# Designing a nanobody against NicS

The target is the HTH-type transcriptional repressor NicS.

Target sequence: MPSSDTSAKRQPTAKRTRGRPSGTAHVGFDSLLRCARQRFAKQGYAATSVREIAGLAGVDPALMAHHFGSKEGLWTAVVDQLAAQLAQLIETTKQLRNSRMSPIERIRQALTLLTDSVFENPDIGMFLSTATTEHGERLNVLVERLISPYRDALIPLLEDAIEAGKMKPHDPELLHAMIVNSISNTISYGHVLEKFSTLPEQPEKFKQGVLEIAMGLLR

Starting nanobody, numbered sequentially rather than by an antibody scheme: QVQLQESGGGLVQAGGSLRLSCTTSGFDFSRSFLSWFRQAPGEEREFVGEIYVAAEITRYADSVKGRFTISRDNAKNTFYLQMNSLKTEDTAVYYCARRRLLAFGGNVENYDPWGQGTQVTVSS

Predicted starting complex, target first:
Amino acid sequence: MPSSDTSAKRQPTAKRTRGRPSGTAHVGFDSLLRCARQRFAKQGYAATSVREIAGLAGVDPALMAHHFGSKEGLWTAVVDQLAAQLAQLIETTKQLRNSRMSPIERIRQALTLLTDSVFENPDIGMFLSTATTEHGERLNVLVERLISPYRDALIPLLEDAIEAGKMKPHDPELLHAMIVNSISNTISYGHVLEKFSTLPEQPEKFKQGVLEIAMGLLR
Amino acid sequence: QVQLQESGGGLVQAGGSLRLSCTTSGFDFSRSFLSWFRQAPGEEREFVGEIYVAAEITRYADSVKGRFTISRDNAKNTFYLQMNSLKTEDTAVYYCARRRLLAFGGNVENYDPWGQGTQVTVSS
Repeated sequence: MPSSDTSAKRQPTAKRTRGRPSGTAHVGFDSLLRCARQRFAKQGYAATSVREIAGLAGVDPALMAHHFGSKEGLWTAVVDQLAAQLAQLIETTKQLRNSRMSPIERIRQALTLLTDSVFENPDIGMFLSTATTEHGERLNVLVERLISPYRDALIPLLEDAIEAGKMKPHDPELLHAMIVNSISNTISYGHVLEKFSTLPEQPEKFKQGVLEIAMGLLR
Repeated sequence: QVQLQESGGGLVQAGGSLRLSCTTSGFDFSRSFLSWFRQAPGEEREFVGEIYVAAEITRYADSVKGRFTISRDNAKNTFYLQMNSLKTEDTAVYYCARRRLLAFGGNVENYDPWGQGTQVTVSS
């Protein structure tokens, strides 16, 4: 029922809000951060221009300086937006531990969620691939605000399966790193695989193959 | 074709119970986040509750916690809203909707498709 609008106390609610000329002020904020995320993913932090992002997003550079202060502030805001976007995925993954499923099926569902999510939003995997080449405080922010929360949700599922004797007892941190990176990068860079295979042109088969291979590595 | 269809609405006395159903088709039911919303006259749609179908993981708005329960039947591709201890302020059109992945729940823009709605009226 998107037809109806709008009104809104901003306050929103459901939000939807209206919000464009005067009330569309925040169209620039979320759209700007998504644009920045895509540029950081493509070019890395050092090569990304704040002016270029402002131009692409249709935002006055002075407003960007006001809201974010600096390129580093913009980068941190991008990390925070991603963390907020992933919060529901992370919470659902945590709660799989309390489900009636077996330890292996909990992992299967966690990886299914990850696979589907990266498939619908491949710029997230692209951003993470590029952003993890950062060092210092930018890396610390990325790890603390984005990487660690997902790791913290997945590791207990892996540990439970190992303790139950349902998986070989590899280091859970290594399992987490290899499985998440392989799923995320394979899907986010599917255009590379397309040079050799028609599988990425068949989305459901592609996702299923990725999931089956990832689960096979655990056994 | 992706579809959601609510049923089970009606008139009920305050303190009573009612169960709504949402039958779905055209998408992978088990891999979905599915939600109930409601809209009172003159108000915007408000989040009621949500289920991750595969694991039956649920969450609820504070206003209905303890009174409403979401469940599902995988064989019928259907999920339910059991409403107990109904109050007159629960009167609304109730909608089911599918959430996009990696979207913050509760924001109506993050849901597609929506059902057509079913009226629940709680009389005092």

All structures, gains, losses and neutral effects here are computed estimates, not measurements.

## Trial 1: Phe33Arg and Leu101Lys

Our model suggests that Phe33Arg with Leu101Lys greatly hinders recognition of the target compared with the starting design, our first reference. In that design, Phe33 in the binder's CDR1 loop rests against target Thr92 and Leu113, while Leu101 in CDR3 lies against target Asp116 and Glu120.

The variant cannot be placed reliably. Lysine looks plausible beside two acids, whereas arginine brings charge to a largely nonpolar patch, but the two effects cannot be separated. Both changes are dropped.

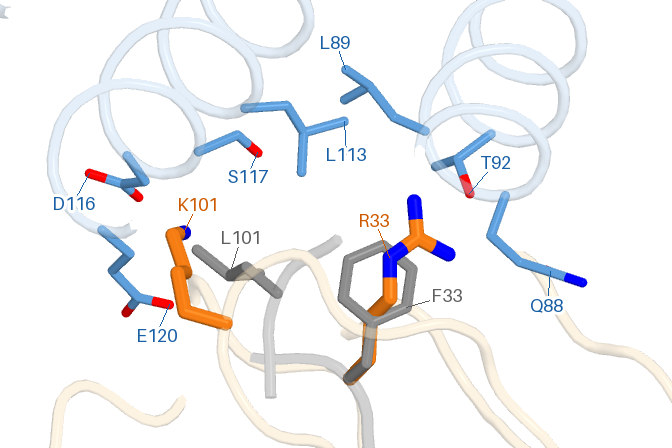
Phe33Arg and Leu101Lys laid onto the earlier pose near target Thr92, Leu113, Asp116 and Glu120, with old side chains gray, new ones orange and target residues blue. Each close-up shows one of several predicted models, with close polar atoms joined by dashes; only those that persist from model to model count as bonds in the text.

## Trial 2: Phe104Ala and Val108Pro

Carrying Phe104Ala and Val108Pro, the binder is predicted to bind better than the reference. In CDR3, residue 104 only grazes target Gln88 before and after, and neither side chain at 108 makes lasting contact.

The pose shifts: binder Leu101 loses target Glu120, and binder Leu102 loses target Gln85 and Leu86. These losses do not explain a gain, though proline may help by stiffening the loop. This design becomes the reference.

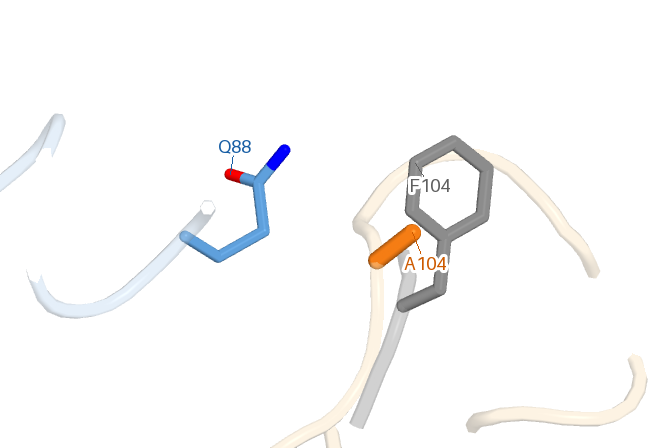
Phe104Ala beside target Gln88.

## Trial 3: Ala55Lys and Asn107Phe

With Ala55Lys and Asn107Phe, the modelled interface is far worse than the reference's. Ala55 in CDR2 brushes target Leu96, Ser99 and Met101, while Asn107 in CDR3 has no steady partner.

No dependable pose emerges. A long, charged lysine may fit poorly beside that mostly greasy patch, although the phenylalanine could also be responsible. Neither is kept.

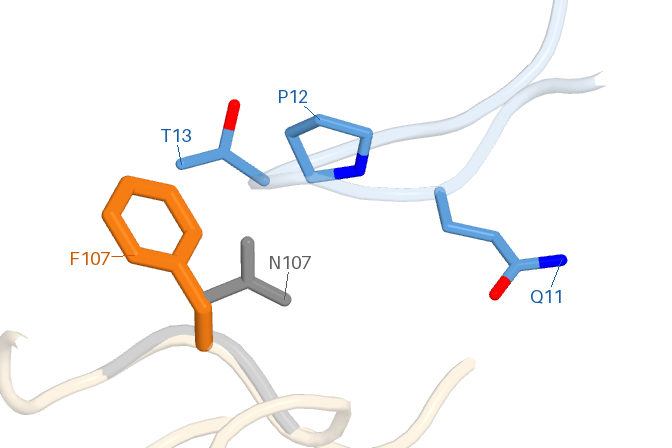
Asn107Phe laid onto the earlier pose, with target Gln11, Pro12 and Thr13.

## Trial 4: Tyr52Arg and Asn107Leu

Tyr52Arg with Asn107Leu is expected to be highly detrimental to binding relative to the reference. Tyr52 in CDR2 normally presses against target Thr92 and Leu113 and hydrogen-bonds to target Gln109, whereas binder Asn107 holds nothing.

The new contacts are uncertain. Arginine can donate hydrogen bonds, but probably replaces the ring's packing poorly. The reference stands.

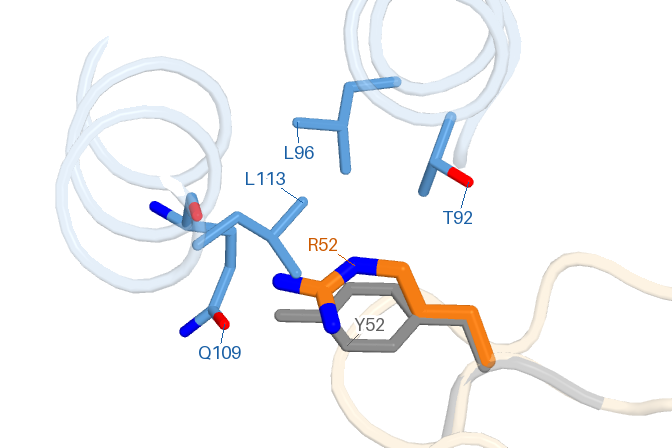
Tyr52Arg laid onto the earlier pose among target Thr92, Leu96, Gln109 and Leu113.

## Trial 5: Arg31Tyr and Asn107Val

The model suggests that Arg31Tyr with Asn107Val severely weakens recognition. In the reference, Arg31 in CDR1 lies against target Thr112 and Asp116 and forms salt bridges with target Asp116 and Glu204, despite the target's positive Lys207 nearby.

Tyrosine cannot form those bridges, which may explain the loss. However, the variant has no trustworthy pose, and valine's part at the previously unengaged position 107 is unknown. Both changes are discarded.

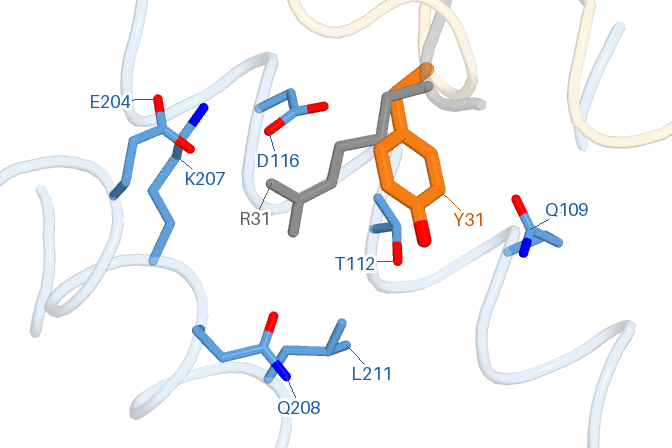
Arg31Tyr with target Thr112, Asp116, Glu204 and Lys207.

## Trial 6: Leu102Asp

With Leu102Asp, the binder's predicted binding falls far below the reference's. Leu102 in CDR3 sits against target Ser117 and Asn121. In a shifted pose, aspartate meets target Glu120 and Asn121, hydrogen-bonding to the latter, and binder Arg59 reaches target Gln88.

The added contacts do not compensate. The likely costs are lost nonpolar packing and a negative charge beside the target's Glu120. Leucine stays.

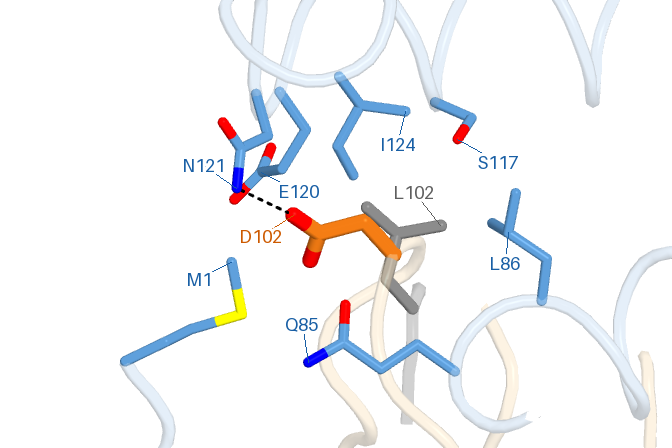
Leu102Asp with target Ser117, Glu120, Asn121 and Ile124.

## Trial 7: Ala54Phe and Glu109Trp

The computed interface for Ala54Phe with Glu109Trp is much poorer than the reference's. Ala54 in CDR2 fits against target Gln109, while the binder's own Glu109, in CDR3, makes no persistent contact.

The variant's placement is unresolved. Phenylalanine may crowd a space suited to alanine, or tryptophan may disturb CDR3. Neither is carried forward.

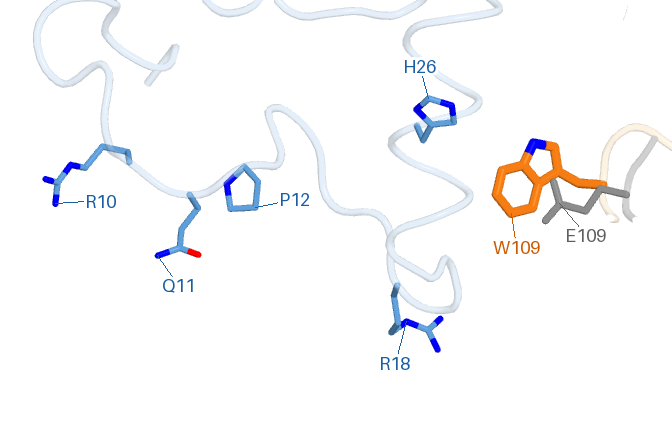
Glu109Trp with target Arg10, Gln11, Pro12, Arg18 and His26.

## Trial 8: Phe33Ser and Asn107Lys

Relative to the reference, Phe33Ser with Asn107Lys is predicted to harm binding. Serine loses the ring's contacts with target Thr92 and Leu113, and lysine, like the asparagine it replaces, finds no steady partner. The pose moves, and binder Leu101 regains target Glu120.

Serine is probably too small to cover the patch, though lysine may share the blame. The reference is retained.

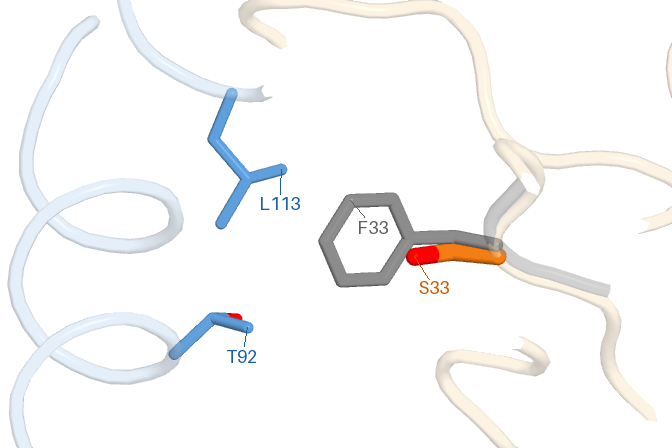
Phe33Ser beside target Thr92 and Leu113.

## Trial 9: Gly105Ser and Asn110Gly

Our model suggests that Gly105Ser with Asn110Gly enhances recognition over the reference. Both sit in CDR3. Residue 105 skims target Gln88 as either glycine or serine, and residue 110 stays unengaged.

The contacts offer no explanation, although moving a flexible glycine could alter the loop's preferred shape. The pair enters the new reference.

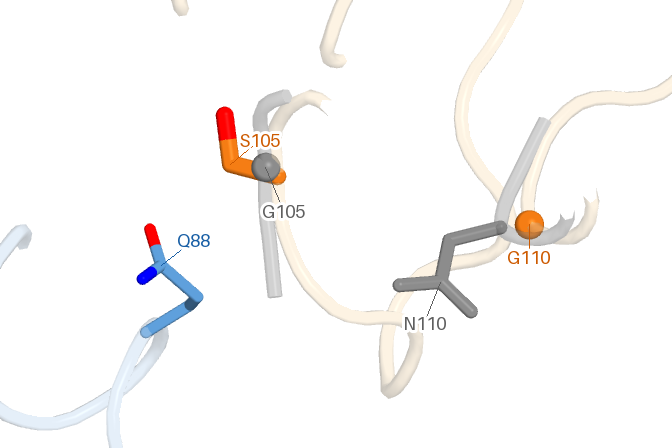
Gly105Ser and Asn110Gly with target Gln88.

## Trial 10: Asn107Gln

Carrying Asn107Gln, the binder is expected to bind about as well as the reference. The pose shifts, but neither amide holds on to the target. Position 107 seems to tolerate this small extension, which does not clear the less conservative replacements tried earlier. Asparagine stays.

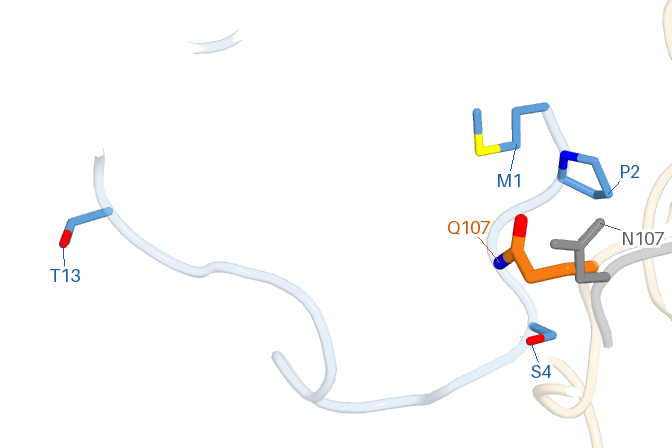
Asn107Gln with target Met1, Pro2, Ser4 and Thr13.

## Trial 11: Ser105Lys

For Ser105Lys, the predicted interface is worse than the reference's. Lysine, like serine, makes only glancing contact with target Gln88, and the pose moves. Its length or charge may unsettle CDR3, but the contacts show no clear cause. Serine is kept.

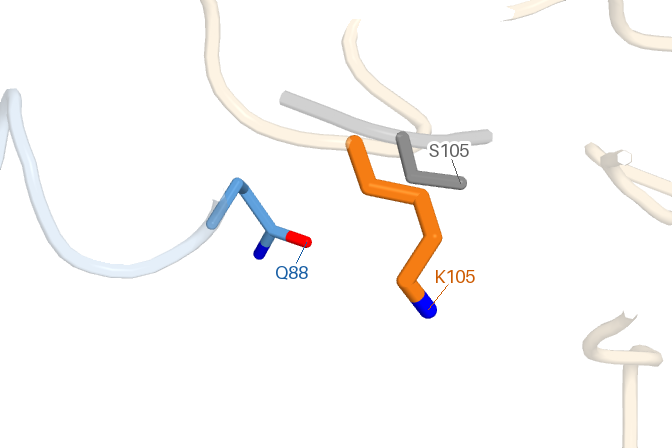
Ser105Lys beside target Gln88.

## Trial 12: Pro108Thr

Pro108Thr is computed to be roughly neutral for binding relative to the reference. Neither residue engages the target consistently, though the pose shifts. Proline's rigidity therefore seems dispensable here, which weakens the loop-stiffening explanation for trial 2. The reference keeps proline.

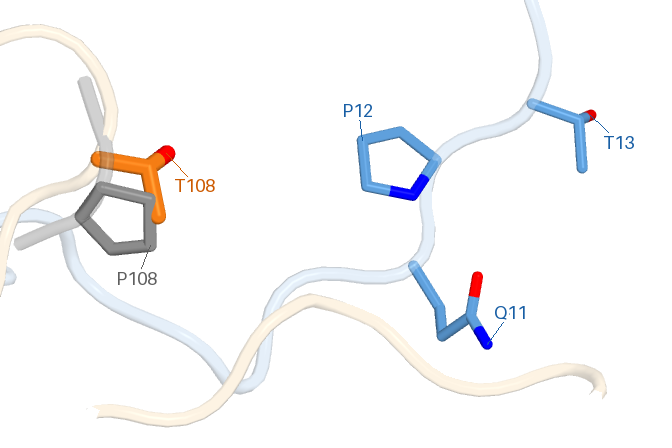
Pro108Thr with target Gln11, Pro12 and Thr13.

## Trial 13: Gly106Asp

The model suggests that Gly106Asp improves recognition over the reference. This CDR3 position has no stable target contact before or after, but the binder settles differently. Its Phe33 now also touches target Gln88, its Arg59 hydrogen-bonds to that same glutamine, and its Ala55 rests against target Met101. Binder Arg31 loses its salt bridge to target Glu204.

The benefit appears indirect, perhaps because replacing glycine reshapes the loop. This variant becomes the reference.

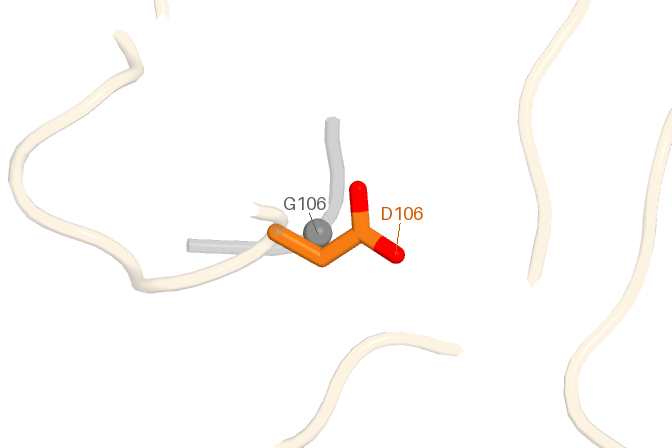
Gly106Asp with the old binder laid onto the new pose and no target residue close enough to draw.

## Trial 14: Tyr52Lys and Ala54Val

With Tyr52Lys and Ala54Val, predicted binding is greatly impaired. In the reference, binder Tyr52 still covers target Thr92 and Leu113 and hydrogen-bonds to target Gln109, while binder Ala54 lightly touches target Met101 and Gln109.

The variant has no convincing pose. As in trial 4, a positive side chain may be a poor substitute for the ring, though valine's added bulk could matter too. Both changes are dropped.

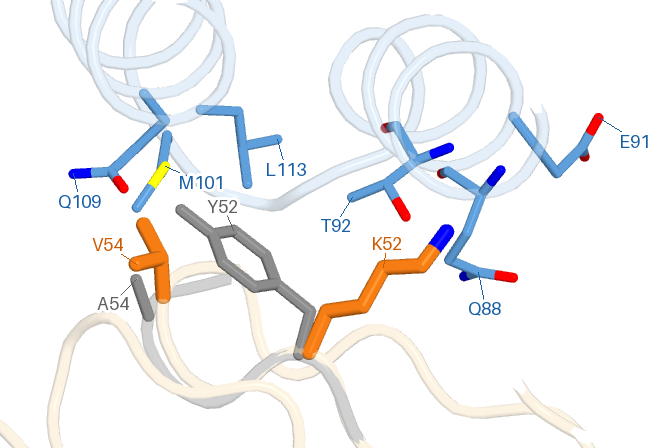
Tyr52Lys and Ala54Val laid onto the earlier pose near target Thr92, Met101, Gln109 and Leu113.

## Trial 15: Phe33Gln and Arg59Ala

The modelled interface for Phe33Gln with Arg59Ala is far worse than the reference's. Beforehand, binder Phe33 spans target Gln88, Thr92 and Leu113, and Arg59 in CDR2 hydrogen-bonds to target Gln88.

The new arrangement is uncertain, but glutamine lacks the ring's nonpolar face and alanine's side chain cannot hydrogen-bond. Either loss could contribute, and the reference stands.

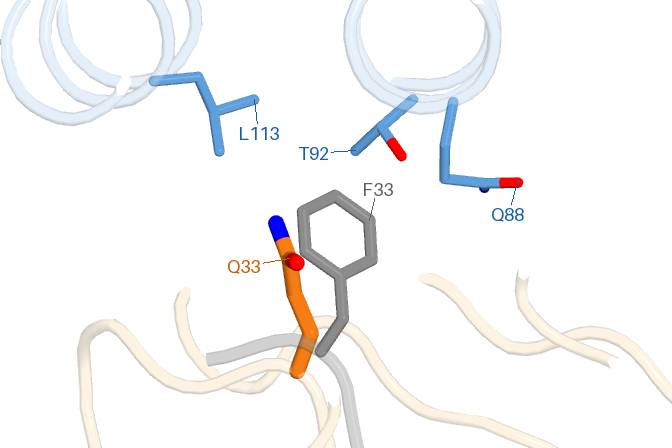
Phe33Gln with target Gln88, Thr92 and Leu113.

## The final design

The best design comes from trial 13 and carries Phe104Ala, Gly105Ser, Gly106Asp, Val108Pro and Asn110Gly, all in CDR3. It is predicted to bind far better than the start, with a confidently modelled interface.

Final sequence: QVQLQESGGGLVQAGGSLRLSCTTSGFDFSRSFLSWFRQAPGEEREFVGEIYVAAEITRYADSVKGRFTISRDNAKNTFYLQMNSLKTEDTAVYYCARRRLLAASDNPEGYDPWGQGTQVTVSS

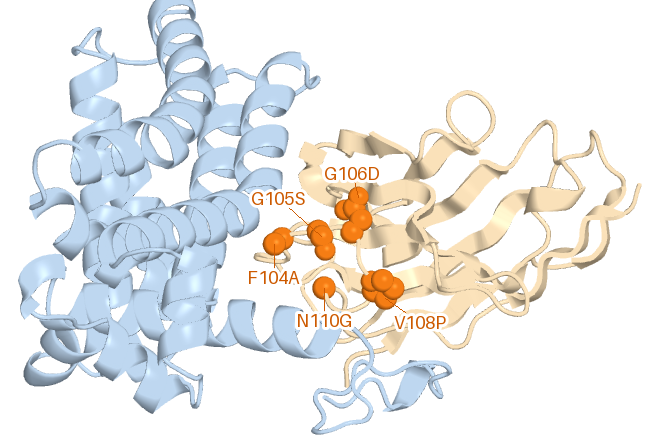
The final complex, with the target pale blue, the binder pale orange and side chains that differ from the start as orange spheres.

## What NicS wants from a binder

The predictions favor aromatic rings at binder positions 33 and 52 over target Thr92 and Leu113, with Tyr52 also bonding to target Gln109. They favor a positive Arg31 facing target Asp116, and a hydrogen-bond donor at 59 for target Gln88. These preferences are inferred from contacts and paired changes. The evidence is more direct for nonpolar Leu102, which ends up against target Ser117, Glu120, Asn121 and Ile124.

Binder Leu101 adds packing against target Asp116 and Ser117. Binder Ile57 meets target Gln95 and Leu96, and binder Arg99 meets target Gln88, though neither position is varied.

The favored designs keep small side chains at 54, 55, 104 and 105 and carry aspartate at 106. They avoid an acid at 102, lysine at 105, and polar or charged replacements for the two rings. Every predicted gain comes from keeping the main contact residues while adjusting CDR3 positions that had little or no contact with the target.